User: The target is an anti-sigma factor antagonist from Nonomuraea: MAGLILNNRPLPGGVLIVVSGEVDATNAGQLETYIIDHCRPGEHVVLDLSAMTFMDSHGLLALLHTHDFTHRHGADLHLAAVHPMPLRVLELAGIHWALNIHPDVRQASAAISASRHHGPSRRGRCEPDRQPGSG

The starting nanobody is: QVQLVESGGGLVQAGGSLRLSCAASGSSISNYVVGWYRQAPGKQRELVAAISASGLTIYADSVKGRFTLSRDNAKNTVYLQMNSLKPEDTAVYYCNVHLNGDYWGQGTQVTVSS

This is the structural model for those sequences.
């Protein structure tokens, strides 16, 4: 498989996930799982999509799951450097206006630094991560 | 801990309409993506439509303009309105919710006769 390559690194107030390759039915679940596994409650997620050259409806679903996941935990999903083809897919789906799309990672990073991401209540915080091996 | 029950399937002539319901019990689904998938005999299960907690919707190209997904959080239920049905829409339709893992209903049969 030509493959999806995923990397991550921390950002102030969030995590950067670098997505390389093409996203389709064969690997969209891998993308979703990777994002969720590397996102902590209250952390914003920035996807660097500069090397993601293709995305279909399964990729859209992964983004929708991720969007809801981050919002449940008091944070946001941000997309940076979306290629013309995946951007067109978002536009045709009619959801591009509801996502935080930025020209590049620097601007996405600035947006998460400026946002008020103290939304998670200290008392009503997110449920614990259920990954068995993480603890 | 969530149970999903699909209903509203049946036999309908081409050009007709059906409304599928996915009723959840055990846990609230209001904060999660709910999806509809379908599987025709001998084919892989395919995404039909999905709706986010905030009401964002996506649709497979084959159903755009004909199907409309909505949610009623007070009833813990998601609806798929299917209009202008075609024989190619014949399949078992499954509801899915993505909580701490994927939960699936038992499916409801939709048969569109020509």

Where do they meet?

Reply: On a helical surface of the target, where Leu60, Leu61, Leu64, Ile95 and Trp97 form a hydrophobic patch near the polar His65, Asp68 and Arg72. Numbering runs sequentially along each chain, not by an antibody scheme. All structures and binding outcomes here are predictions, with no affinity measurements behind them.

User: Each step alters the incumbent, the best nanobody so far. What do Tyr32Trp and Val33Gln do in CDR1?

Reply: The pair comes out behind in the prediction. The binder's Trp32 leaves the target's Arg72 for Gln131. Gln33 hydrogen-bonds to the backbone of His65 and packs on Leu61, but gives up valine's contact with Leu64. Either swap could be responsible.

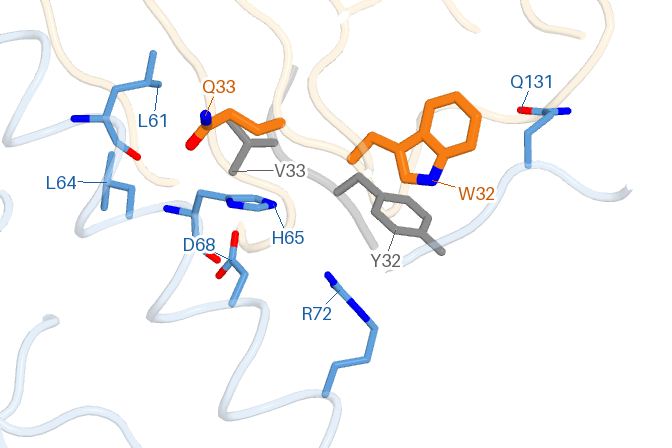
Tyr32Trp and Val33Gln near the target's Leu64, His65, Arg72 and Gln131, with old side chains gray, new ones orange and target residues blue. These views use one predicted model apiece and draw its polar contacts as dashes; only those that persist from model to model count as bonds in the text.

User: What about Val33Lys?

Reply: It is a far poorer predicted binder, with no reliable placement on the target. Valine lies against the target's Leu64 and His65, where a long, charged side chain probably cannot fit.

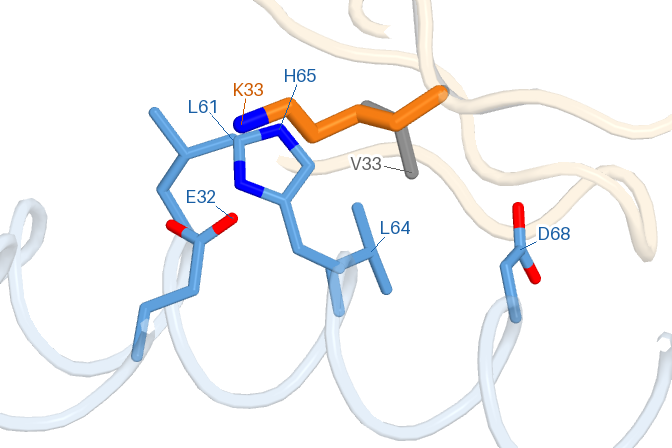
Val33Lys overlaid on the incumbent's pose, near the target's Leu64, His65 and Asp68.

User: And Ser52Gly with Leu56Asp, in CDR2?

Reply: Together they fall behind in the prediction. Position 52 only grazes the target either way. Leu56 covers the target's Leu64, Trp97 and Ala98, whereas aspartate contacts just Ile95, and the binder's Ile58 also loses Leu64. Charge on a greasy patch is a plausible cause, though the swaps are not separated.

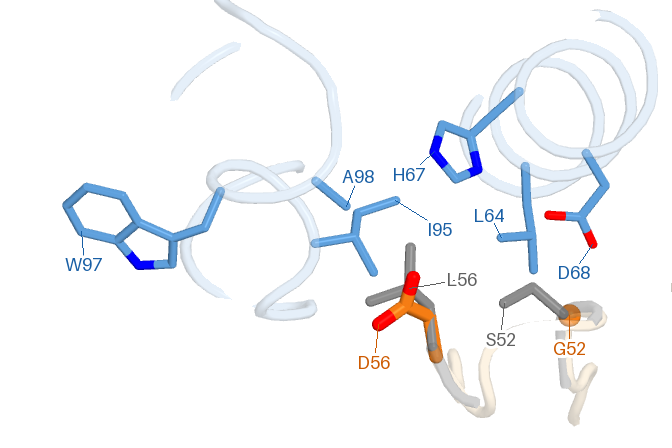
Ser52Gly and Leu56Asp beside the target's Leu64, Ile95, Trp97 and Ala98.

User: How do Ala53Gly in CDR2 and Asp102Glu in CDR3 fare?

Reply: They come out ahead in the prediction, and both enter the incumbent. Gly53 keeps the backbone hydrogen bond to the target's Asp68, neither acid at 102 makes steady contact, and the binder's His98 stops packing on His65. These contacts do not explain the gain or say which swap earns it.

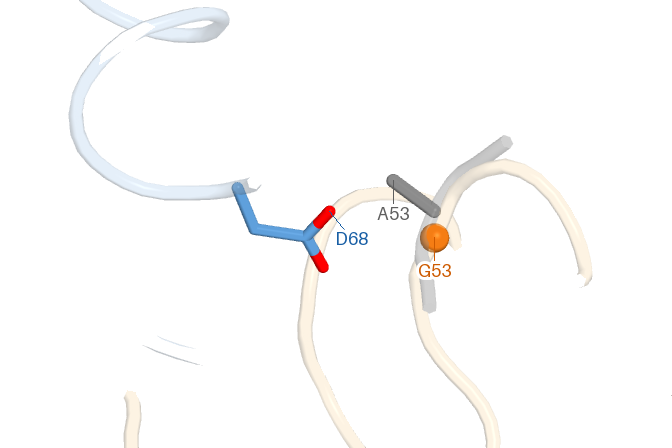
Ala53Gly beside the target's Asp68.

User: What follows from Gly53Thr with Thr57Arg?

Reply: The result is a poorer predicted binder. Thr53 adds packing and another hydrogen bond to the target's Asp68, while position 57 remains peripheral. But the nanobody shifts, and CDR1 loses packing on Arg72 and Leu64, which may outweigh the local gain.

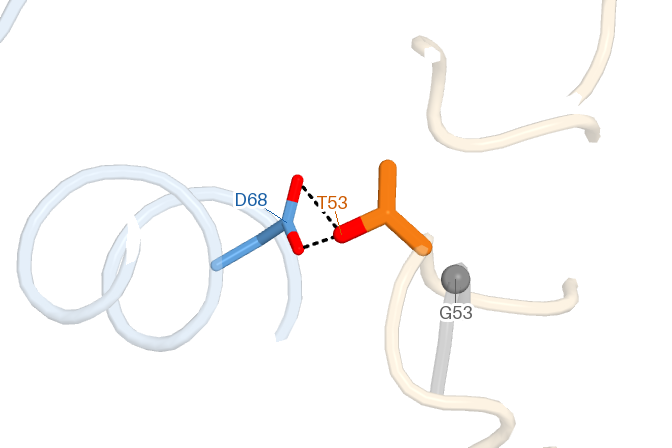
Gly53Thr beside the target's Asp68.

User: And Ala50Lys, in CDR2?

Reply: The prediction puts it far behind and finds no convincing pose. Alanine just brushes the target's Leu61 and Leu64, so lysine would likely force bulk and charge against them.

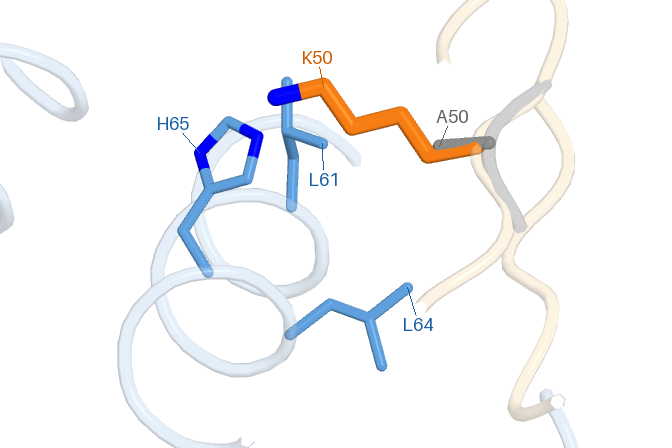
Ala50Lys overlaid on the incumbent's pose, near the target's Leu61, Leu64 and His65.

User: What does Asn31Gln do in CDR1?

Reply: It comes out behind in the prediction. The backbone still hydrogen-bonds to the target's Arg72, but the longer side chain no longer packs there. The binder's Val33 also loses a contact it has with Asp68 in the incumbent, hinting at a disturbed loop.

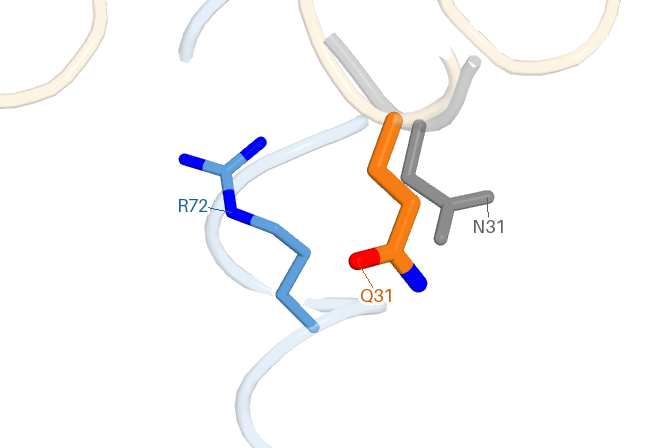
Asn31Gln beside the target's Arg72.

User: And next door, Tyr32Pro?

Reply: That makes a much poorer predicted binder. Tyrosine's ring rests on the target's Arg72, which proline hardly reaches, and the binder's Asn31 loses its packing there too. Proline's constrained backbone may also distort CDR1.

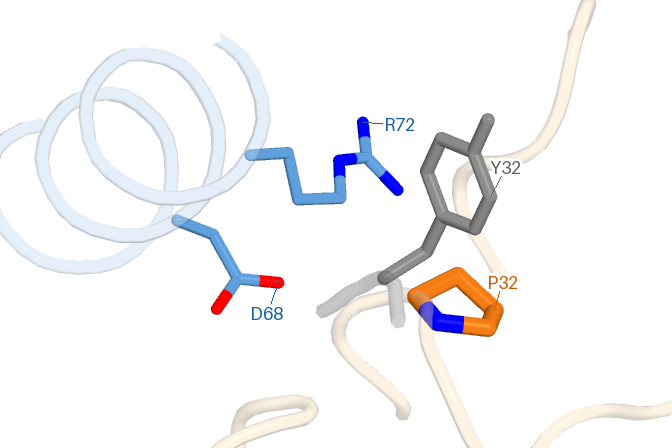
Tyr32Pro near the target's Asp68 and Arg72.

User: How about Leu56Ile?

Reply: It lands far behind in the prediction. Isoleucine keeps the target's Leu64, Ile95 and Ala98 but misses Trp97, and the binder's Val33 loses its packing on Asp68. The two side chains are equally large and hydrophobic, so leucine's shape, branching farther from the backbone, seems to matter.

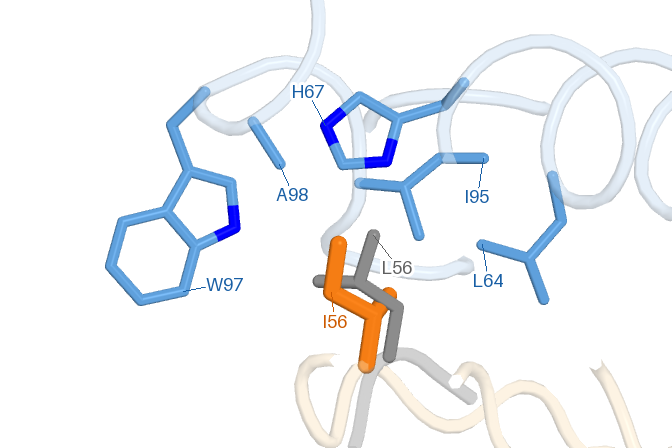
Leu56Ile among the target's Leu64, Ile95, Trp97 and Ala98.

User: What of Ser52Val with Gly53Glu?

Reply: This is a far poorer predicted binder, with no dependable pose. Glutamate would bring negative charge to where the binder's backbone bonds to the target's Asp68, and valine might crowd Leu64. Either could be at fault.

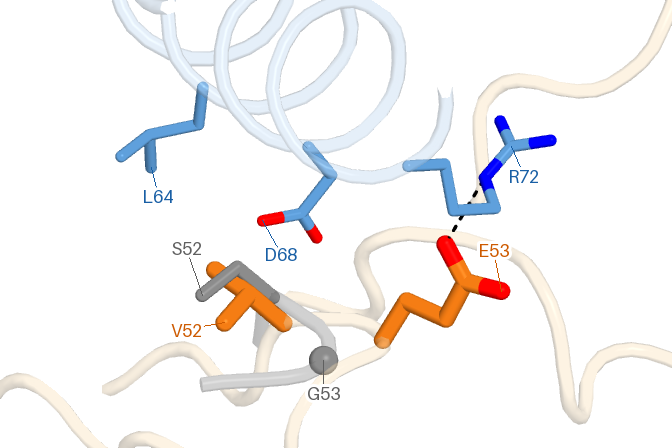
Ser52Val and Gly53Glu with the target's Leu64, Asp68 and Arg72.

User: And Val33Thr?

Reply: It comes out far ahead in the prediction and becomes the incumbent. Threonine keeps valine's packing on the target's Leu64 and His65, along with the backbone hydrogen bond to Asp68. Its hydroxyl adds a second bond to Asp68. The likely advantage is a polar partner for that carboxylate with almost no change in shape.

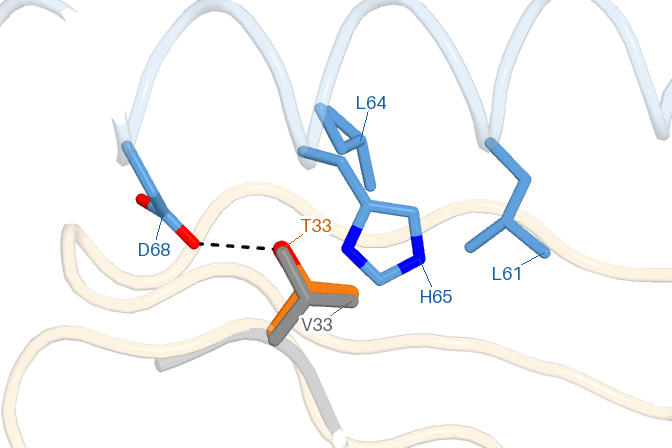
Val33Thr beside the target's Leu64, His65 and Asp68.

User: What happens with Thr33Ile and Ser54Thr?

Reply: The prediction places them far behind, without a trustworthy pose. Isoleucine removes the hydroxyl that bonds to the target's Asp68, and both swaps add bulk near that residue. Their shares of the loss are unknown.

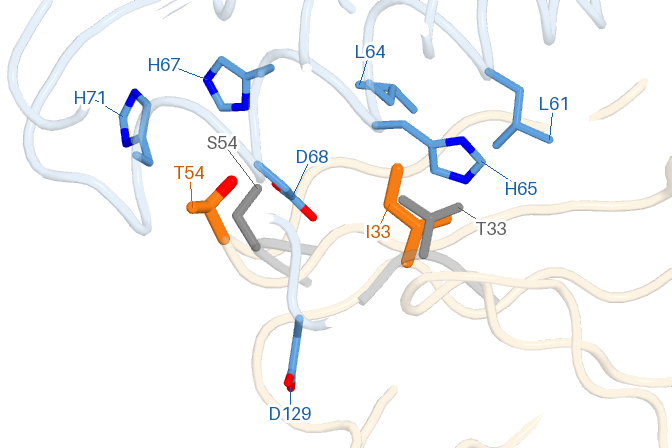
Thr33Ile and Ser54Thr with the target's Leu64, His65, His67 and Asp68.

User: How does Asn31Gly compare?

Reply: It is about level in the prediction, so the incumbent stays. Glycine keeps the backbone bond to the target's Arg72 without side-chain packing. That packing therefore looks dispensable, and its loss alone probably does not explain the glutamine result.

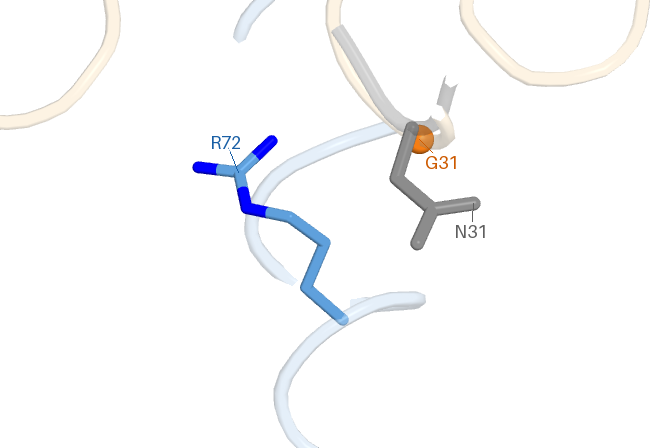
Asn31Gly beside the target's Arg72.

User: And Ser52Val with Ser54Val?

Reply: They give a much poorer predicted binder that cannot be placed reliably. In the incumbent, Ser52 packs on the target's Leu64, and Ser54 skims His67 and Asp68. Branched side chains may crowd this loop, though neither valine is tried alone.

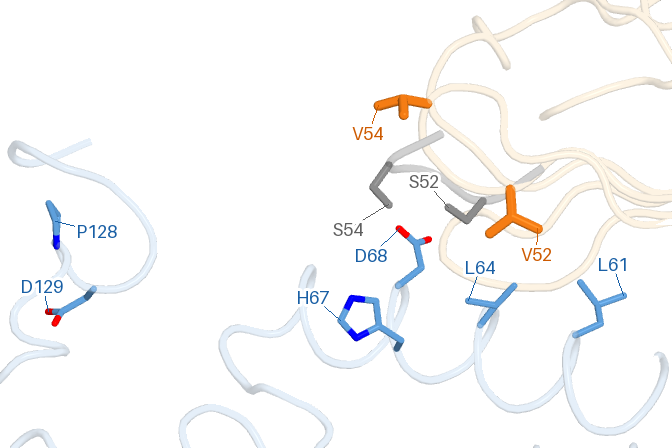
Ser52Val and Ser54Val with the target's Leu64, His67 and Asp68.

User: What about Ser52Asp?

Reply: It falls behind in the prediction. Aspartate keeps the contact with the target's Leu64 and gains a hydrogen bond to His67, but sits close to Asp68. Repulsion between the two acids probably outweighs the new bond.

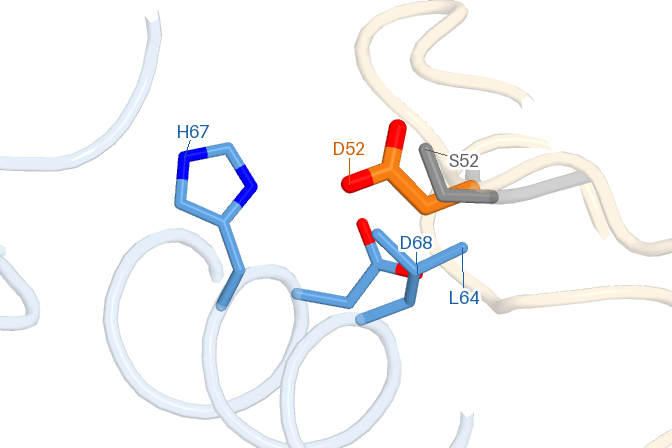
Ser52Asp near the target's Leu64, His67 and Asp68.

User: And His98Asn, in CDR3?

Reply: Predicted binding is about unchanged, and the swap is not kept. Histidine packs on the target's His65, while asparagine merely brushes the target's Glu32, so that packing seems to contribute little.

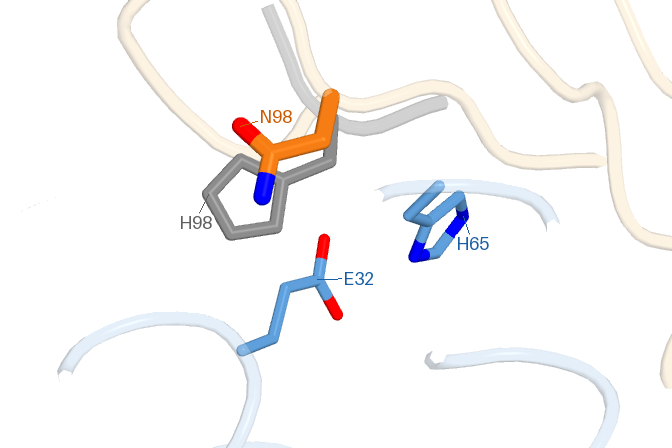
His98Asn near the target's Glu32 and His65.

User: What do Leu99Ile and Asn100Asp do?

Reply: They roughly tie with the incumbent in the prediction and are left out. Neither CDR3 position holds a steady target contact before or after, which fits the lack of effect.

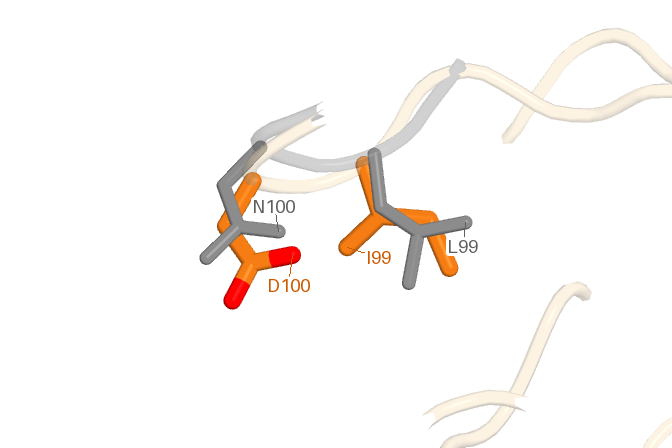
Leu99Ile and Asn100Asp, with no target residue close enough to draw.

User: Which design is best overall?

Reply: The one carrying Val33Thr, Ala53Gly and Asp102Glu, a far better predicted binder than the start, with a confidently modelled interface. Its sequence is: QVQLVESGGGLVQAGGSLRLSCAASGSSISNYTVGWYRQAPGKQRELVAAISGSGLTIYADSVKGRFTLSRDNAKNTVYLQMNSLKPEDTAVYYCNVHLNGEYWGQGTQVTVSS

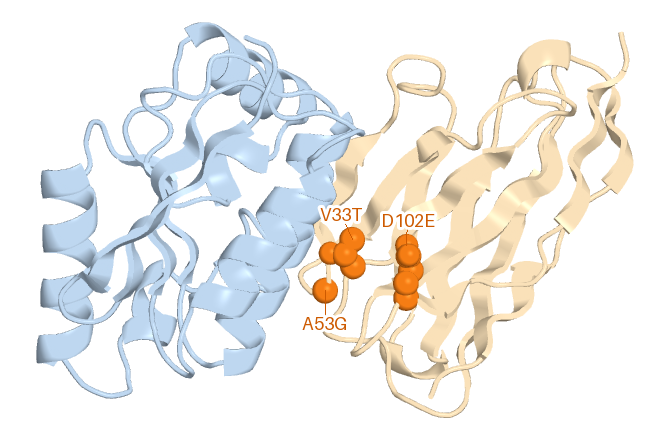
The final complex, with the target pale blue, the binder pale orange and the side chains that differ from the start as orange spheres.

User: So what does this target want from a binder?

Reply: The predictions favor hydrophobic cover for its leucine-rich patch and uncharged hydrogen-bond donors for its Asp68. On the binder, Leu56 reaches the target's Leu64 and Trp97, and even isoleucine is a poor substitute. Ile58 and framework Leu47 complete the cover around the target's Leu61, though neither is varied.

The target's Asp68 is best served by the binder's compact Thr33 and the backbone of Gly53. Its Arg72 pairs with the binder's Tyr32 ring and the backbone at 31, where asparagine or glycine will do. The CDR3 positions tried appear more tolerant.

The predictions favor keeping binder positions 50 and 52 to 54 small. They argue against lysine at 33 or 50, proline at 32, and acids beside the target's Asp68 or on its hydrophobic patch.